Student: The target is ribonuclease VapC from Hyphomicrobiales: MIDASALLAILLEEPEARNVRGRIASADGPFTSPLAIYETVARLVRLYGMSPQQADAIVRALLKEYGAKIVDVDDTITPHALDALDRYGRGRHPARLNFGDCFAYACARAHDAPLIYKGDDFAKTDLA

The starting minibinder is: DDEKEVRRLIRLIIFLFRVLEKDPDEELIKAVKFLIKELKKINSNLGKVVKKFEKILDRVARRR

The two are predicted to dock like this:
């Protein structure tokens, strides 16, 4: 499961970009969610002032380059997101997962897949 | 900071040109056009690079 932080690391040439690229290229069936796409698009719009449609085209170009699929976020994800909130949520655990983090975690757990991310957001979780 | 942002934009534009060579896409062409405009705004001394990118984009836009 490719988190928005990983997509942004690549698109913005952050120090972690090489590590993240290697993790995606090594993944068997890499995928992301509509929520991760939205978060990545929103960040690009804020940084560059482009339209959401233009930013979406950039994000999708990156996903296509890695052969990454987009999986639906349906109600089967909800129990995993609530479990993430209970275990790692803000005010409950030092990991302090926000809304987007909980759903990124949930998508990874629901598909029994590793979470590909940048930074410390998931470092204190069982998906580190 | 402006120098770091210029490098990011140049690298991103180059990556997107590689994608467009394989699979032309109208929204992606518009996105690259927007990024070239941003590059021009940040530093007027990049005129040669901007003109080169504009020529490449025009060529890609005429291909389908």
């Amino acid at each position: 499961m490719i988190d928005a932080s990983a997509l942004l690391a690549i698109l913005l040439e952050e120090p972690e970009a090489r590590n993240v690229r290697g993790r995606i290229a090594s993944a068997d069936g890499p995928f992301t969610s509509p929520l991760a796409i939205y978060e990545t698009v929103a960040r690009l719009v804020r940084l560059y002032g482009m339209s959401p449609q233009q930013a979406d085209a950039i994000v999708r170009a990156l996903l296509k380059e890695y052969g990454a699929k987009i999986v639906d976020v349906d109600d089967t994800i909800t129990p995993h997101a609530l479990d993430a909130l209970d275990r790692y949520g803000r005010g409950r655990h030092p990991a302090r997962l926000n809304f987007g983090d909980c759903f990124a975690y949930a998508c990874a757990r629901a598909h029994d897949a590793p979470l590909i991310y940048k930074g410390d957001d998931f470092a204190k979780t069982d998906l580190a | 900071d402006d120098e770091k942002e210029v490098r990011r934009l140049i690298r991103l534009i180059i990556f997107l040109f590689r994608v467009l060579e394989k699979d032309p896409d109208e929204e992606l062409i518009k996105a690259v056009k927007f990024l070239i405009k941003e590059l021009k705004k940040i530093n007027s001394n990049l005129g040669k690079v901007v003109k080169k990118f504009e020529k490449i984009l025009d060529r890609v836009a005429r291909r389908r």

Tutor: Every structure and effect discussed here is a computational prediction for the binding interface, not a measurement.

Student: Binder D23, in a loop, forms a salt bridge with target K64. Can I order D23E without worrying about losing binding?

Tutor: Yes, predicted binding holds steady. The longer acid keeps the bridge, so either length seems to serve. D23 stays.

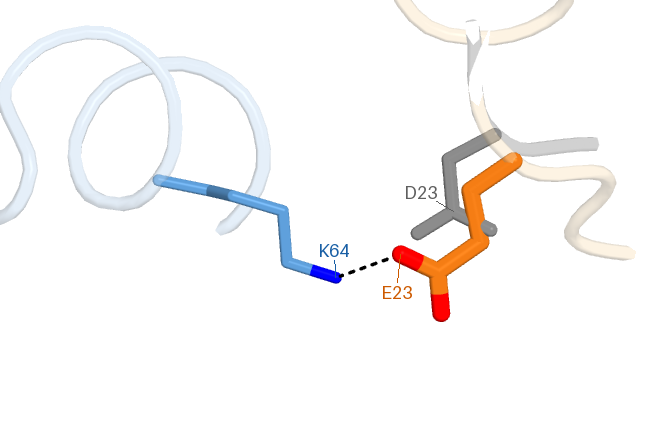
D23E beside target K64, with the old side chain gray, the new one orange and target residues blue. In every panel, a dashed line is a polar contact in that particular model; the text follows the consensus of the predictions, so the two can differ.

Student: K41, in the binder's second helix, has no lasting target contact. I'm curious whether K41R holds the target more firmly.

Tutor: No, just as firmly in the prediction. Arginine finds no steady partner either, which probably explains it. K41 stays.

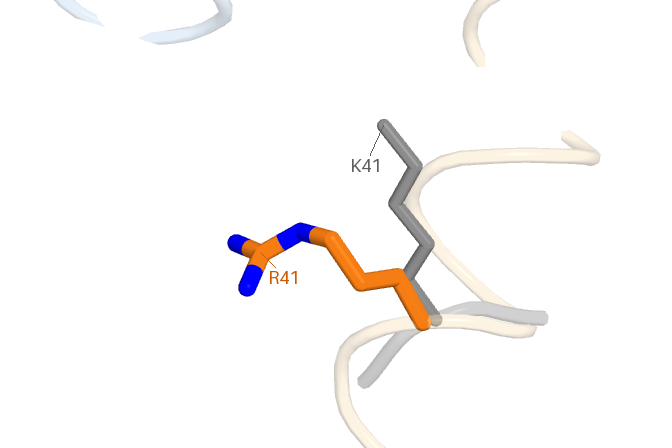
K41R, with no target residue close enough to draw.

Student: In the first helix, L9 rests against target Y48 and R11 against target E13. D23 pairs with target K64. If I drop the design combining L9E, R11Q and D23S, would I miss a better binder?

Tutor: No, drop it; predicted binding declines. No reliable bound arrangement emerges. Placing an acid against an aromatic ring and removing charges that complement the target could each hurt, but their effects are inseparable here.

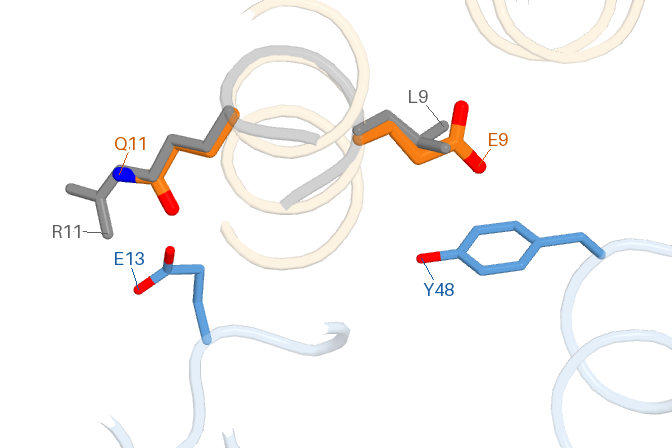
R11Q and L9E with target E13 and Y48.

Student: K30, in the second helix, only grazes target Q54. How would you rate K30S?

Tutor: Beneficial, the prediction says. S30 hydrogen-bonds to target Q54, with a backbone hydrogen bond between them too. Binder E27 now meets target Q53 and A57, though binder L35 loosens from target M50. The short serine probably lets this helix settle closer. This becomes the best design so far.

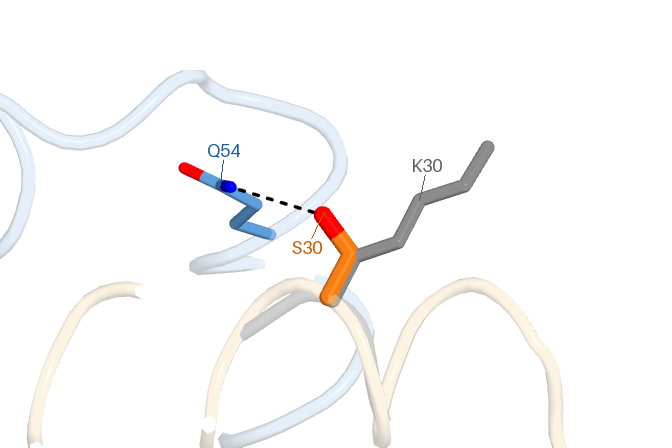
K30S with target Q54.

Student: R11 now lies against target E13 and forms a salt bridge with it. Can I order R11F without losing binding?

Tutor: Yes, computed binding holds steady. Phenylalanine gives up the bridge but still touches E13, suggesting that the charge is dispensable. R11 stays for now.

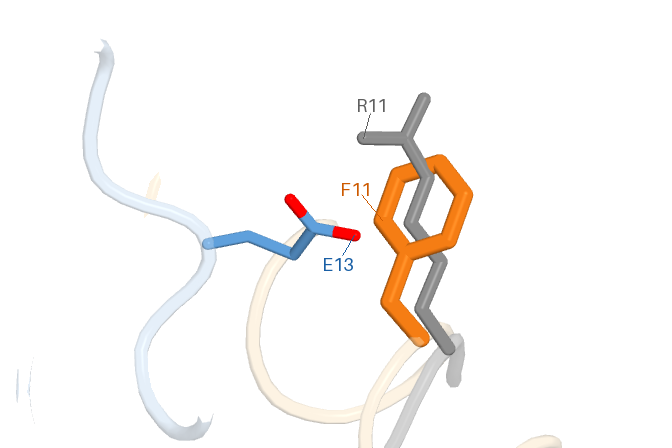
R11F with target E13.

Student: D23 still bridges to target K64. With S30 in place, does D23E give a firmer hold?

Tutor: No, the predicted hold is equally firm. The salt bridge again survives the extra length, and D23 remains.

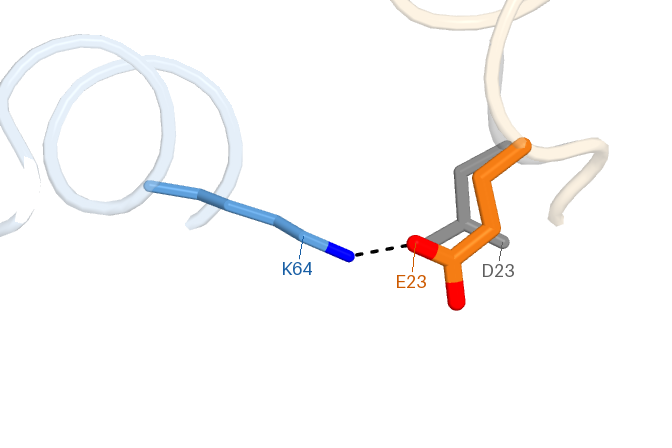
D23E with target K64.

Student: L28, in the second helix, nestles against target A57, I58 and A61. I'm tempted to drop L28F. Would I miss a better binder?

Tutor: No, drop it; predicted binding falls sharply. The binder has no dependable placement. Leucine probably fits this hydrophobic patch closely, leaving little room for a rigid ring.

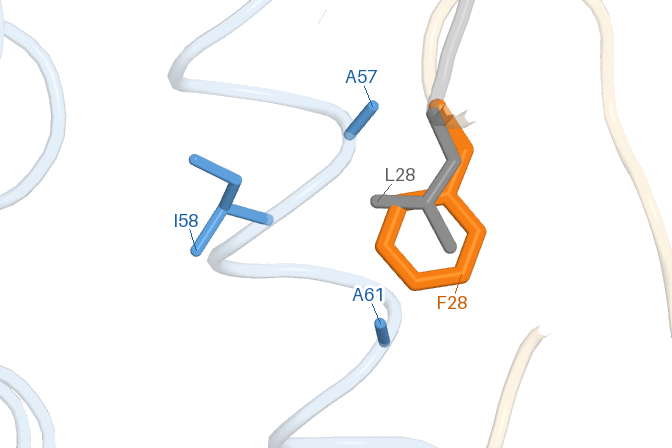
L28F with target A57, I58 and A61.

Student: Then rate L28A, which replaces the same leucine against target A57, I58 and A61.

Tutor: Harmful in the prediction, though less so than phenylalanine. Placement is again uncertain. Alanine presumably leaves the patch underfilled, so size seems to matter in both directions. L28 stays.

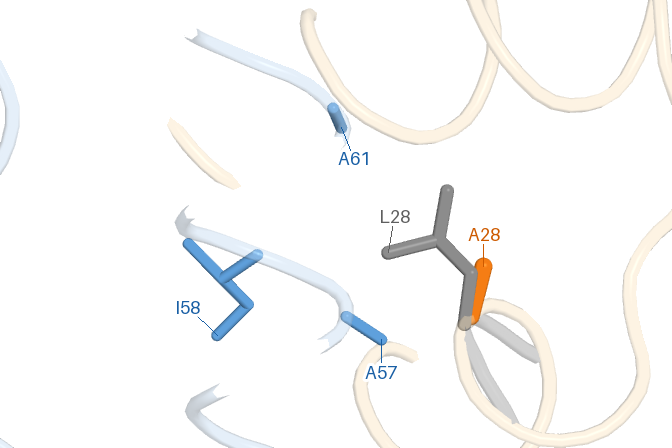
L28A with target A57, I58 and A61.

Student: In the first helix, binder L12 brushes target L11 and I58, and L16 contacts target I58. In the second, F34 covers target Y48, G49, M50 and Q54. Can I safely order L12F, L16K and F34Y together?

Tutor: No, predicted binding drops steeply, with no trustworthy complex. Extra bulk or a lysine charge beside hydrophobic I58 could be responsible, but no single replacement can be blamed.

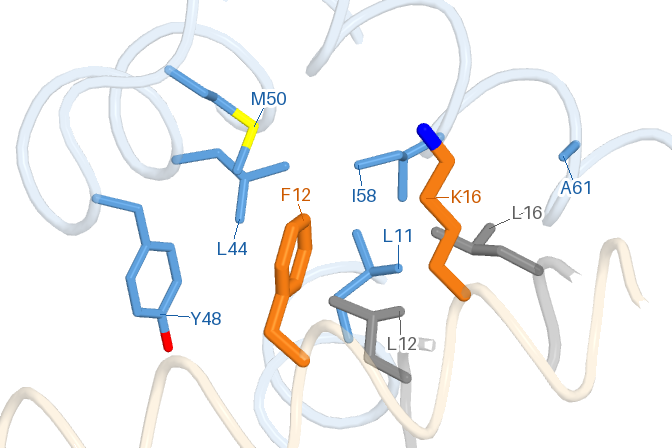
L12F and L16K with target L11, L44, Y48, M50, I58 and A61.

Student: L35, in the second helix, lightly touches target M50 and I58. Does L35W bind more firmly than the best design so far?

Tutor: No, less firmly by prediction. How it would sit is unclear. Light contact need not mean spare room, and tryptophan may simply be too large. L35 stays.

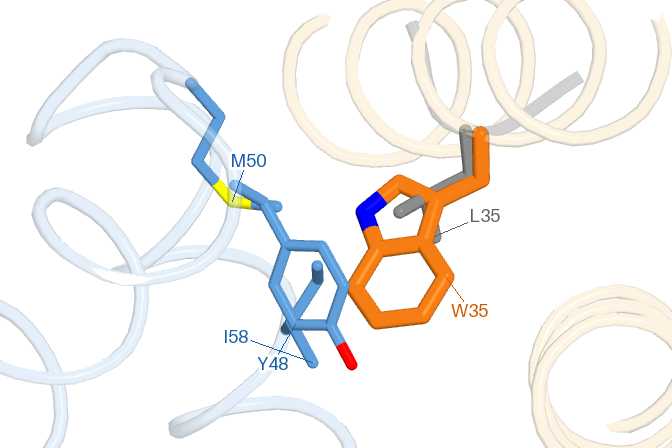
L35W with target Y48, M50 and I58.

Student: E38, farther along that helix, just reaches target Y48. Would dropping E38Y mean missing a better binder?

Tutor: Yes, keep it; it is predicted to bind better. Y38 lies against target Y48, and binder L35 regains target M50, although binder E5 loses its hydrogen bond to Y48. An aromatic ring probably suits that tyrosine better than an acid does. This is now the best design so far.

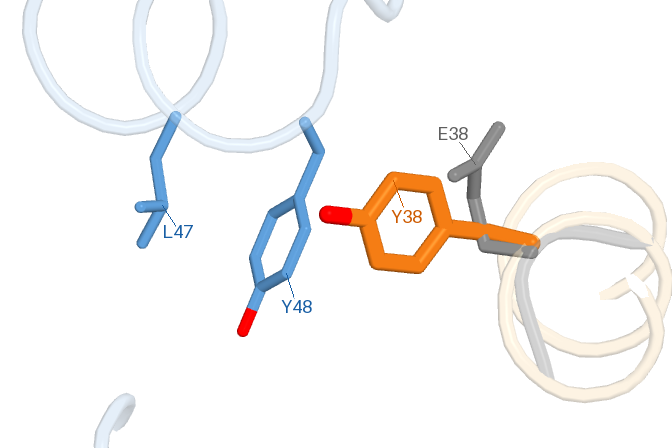
E38Y with target L47 and Y48.

Student: A31, in the second helix, sits against target Q54 and I58, while F34 spans target Y48, G49, M50 and Q54. Rate A31T with F34Y.

Tutor: Harmful, going by the prediction. T31 hydrogen-bonds to the target backbone at Q54, and Y34 does so at Y48, G49 and M50. However, binder S30 loses a hydrogen bond to target Q54, L28 leaves target I58, and R8 leaves target E13. The larger side chains may disturb the fit more than their new bonds repay. Neither is kept.

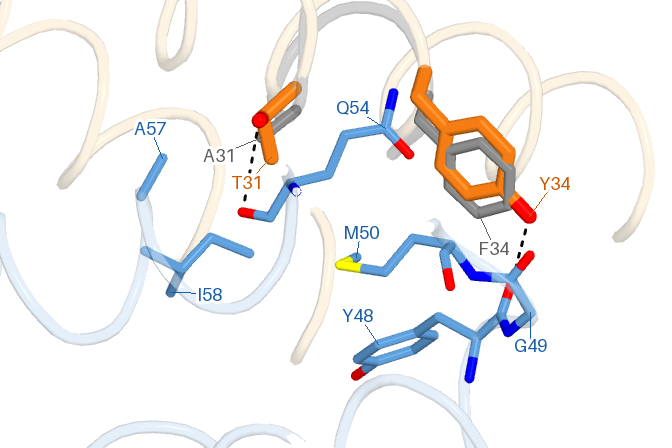
F34Y and A31T with target Y48, G49, M50, Q54, A57 and I58.

Student: D23 pairs with target K64, and F34 still covers target Y48, G49, M50 and Q54. Can I order D23Y with F34K without losing binding?

Tutor: Yes, modelled binding holds steady. Y23 leans on K64 without a salt bridge. K34 touches G49 and M50 and hydrogen-bonds to the G49 backbone, while binder R11 loses its bridge to target E13. Gains and losses may cancel, and neither replacement is carried forward.

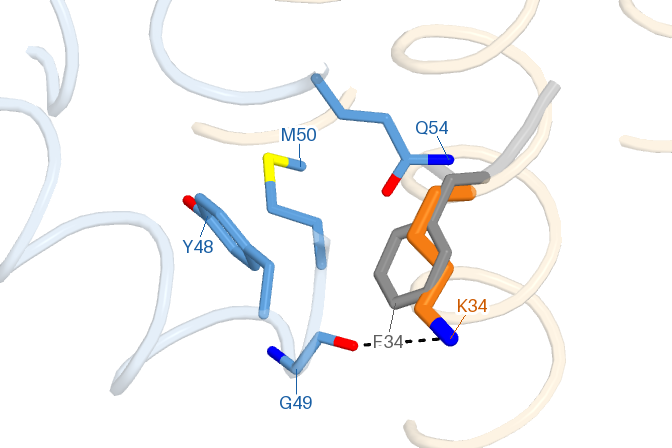
F34K with target Y48, G49, M50 and Q54.

Student: L9 contacts target Y48, V19 in the same helix contacts target A61, and E27 in the second contacts target Q53 and A57. Do L9I, V19A and E27N together give a firmer hold?

Tutor: Yes, firmer as predicted. I9 keeps Y48, A19 only skims A61, and N27 brushes Q53, Q54 and A57. Binder L35 slips from target M50. These lighter contacts don't explain the gain, and no replacement can be credited alone. All three enter the best design so far.

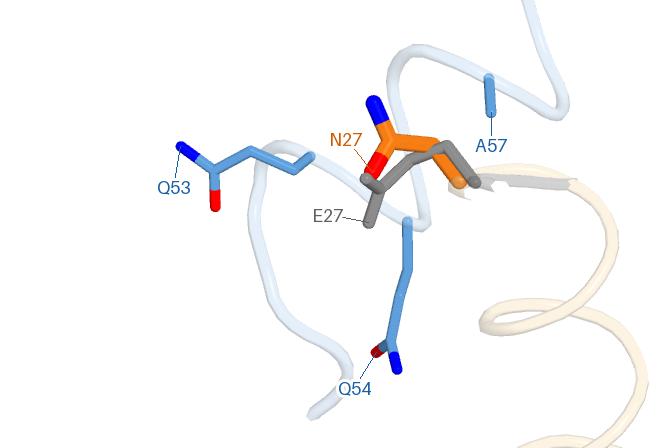
E27N with target Q53, Q54 and A57.

Student: R8, in the first helix, touches target L12 and E13 and hydrogen-bonds to that leucine's backbone. Would I miss a better binder by dropping R8F?

Tutor: No, drop it; computed binding declines. F8 touches both residues but cannot make the hydrogen bond, which is the likely cost.

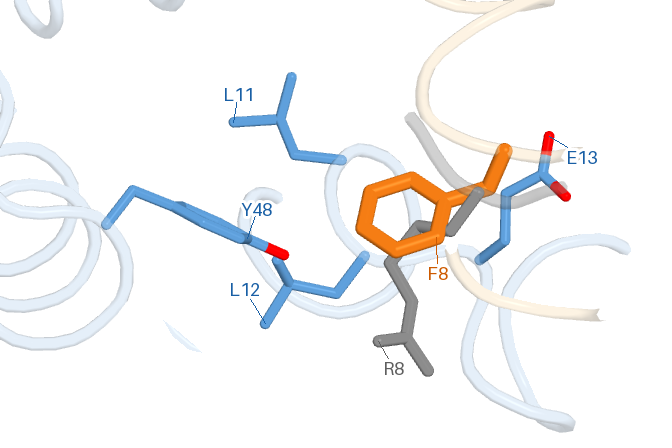
R8F with target L11, L12, E13 and Y48.

Student: R11 lies along target E13 with a salt bridge, and L16 touches target I58. Rate R11F with L16S.

Tutor: Beneficial, according to the prediction. F11 contacts target L11 and E13, S16 scarcely reaches I58, and binder L12 settles against target L11. Meanwhile binder R8, F15 and L28 lose touch with target E13, E65 and A61, respectively. The first helix may be shifting toward target L11. R11F alone was neutral in an earlier design, so the gain could come from serine, the pairing or the changed surroundings. Both join the best design so far.

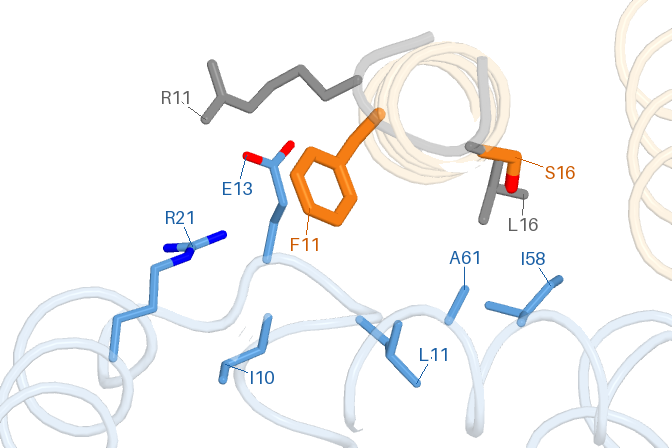
R11F and L16S with target I10, L11, E13, R21, I58 and A61.

Student: A19 makes only faint contact with target A61. Can I order A19L without worrying about losing binding?

Tutor: No, predicted binding drops greatly. L19 and binder L28 both contact A61, and binder R18 gains a salt bridge to target E65, so the contacts don't explain the loss. Since valine and alanine were tolerated, leucine may be too bulky. A19 stays.

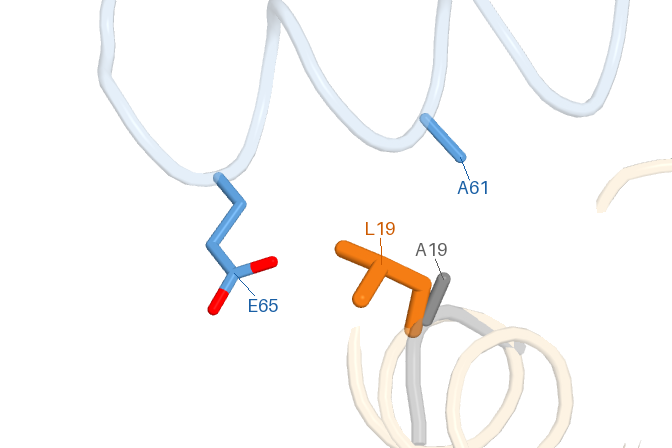
A19L with target A61 and E65.

Student: Which design is best overall, and what does this target want?

Tutor: The best carries L9I, R11F, L16S, V19A, E27N, K30S and E38Y. It is predicted to bind far better than the start, with a confidently modelled interface.

Its sequence is: DDEKEVRRIIFLIIFSFRALEKDPDENLISAVKFLIKYLKKINSNLGKVVKKFEKILDRVARRR

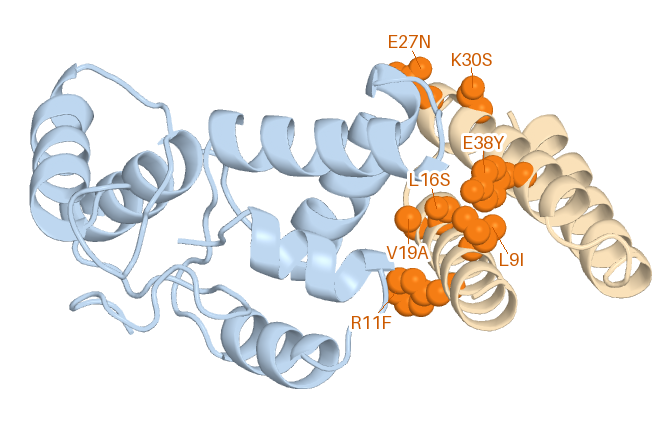
The final complex, with the target pale blue, the binder pale orange and side chains that differ from the start as orange spheres.

Tutor: The predictions favor closely fitted hydrophobic contacts. Binder L28 suits target A57 and I58, with small A31 beside target Q54 and I58. Binder I9, F34 and aromatic Y38 gather around target Y48. Binder F11 and L12 meet target L11, and F15 covers target A61 and L62.

They also favor a hydrogen-bond donor like R8 for the target L12 backbone and a short polar S30 for target Q54. Binder position 23 accepts either acid opposite target K64, though that bridge appears dispensable. Small residues at binder 16 and 19 do well, albeit only as parts of combinations.

Avoid enlarging or shrinking binder L28, and avoid tryptophan at 35, leucine at 19 and phenylalanine at 8. Be wary of combinations containing Y34 or placing a charge at 9 or 16. In these predictions, extra contacts alone are no guarantee of a better fit.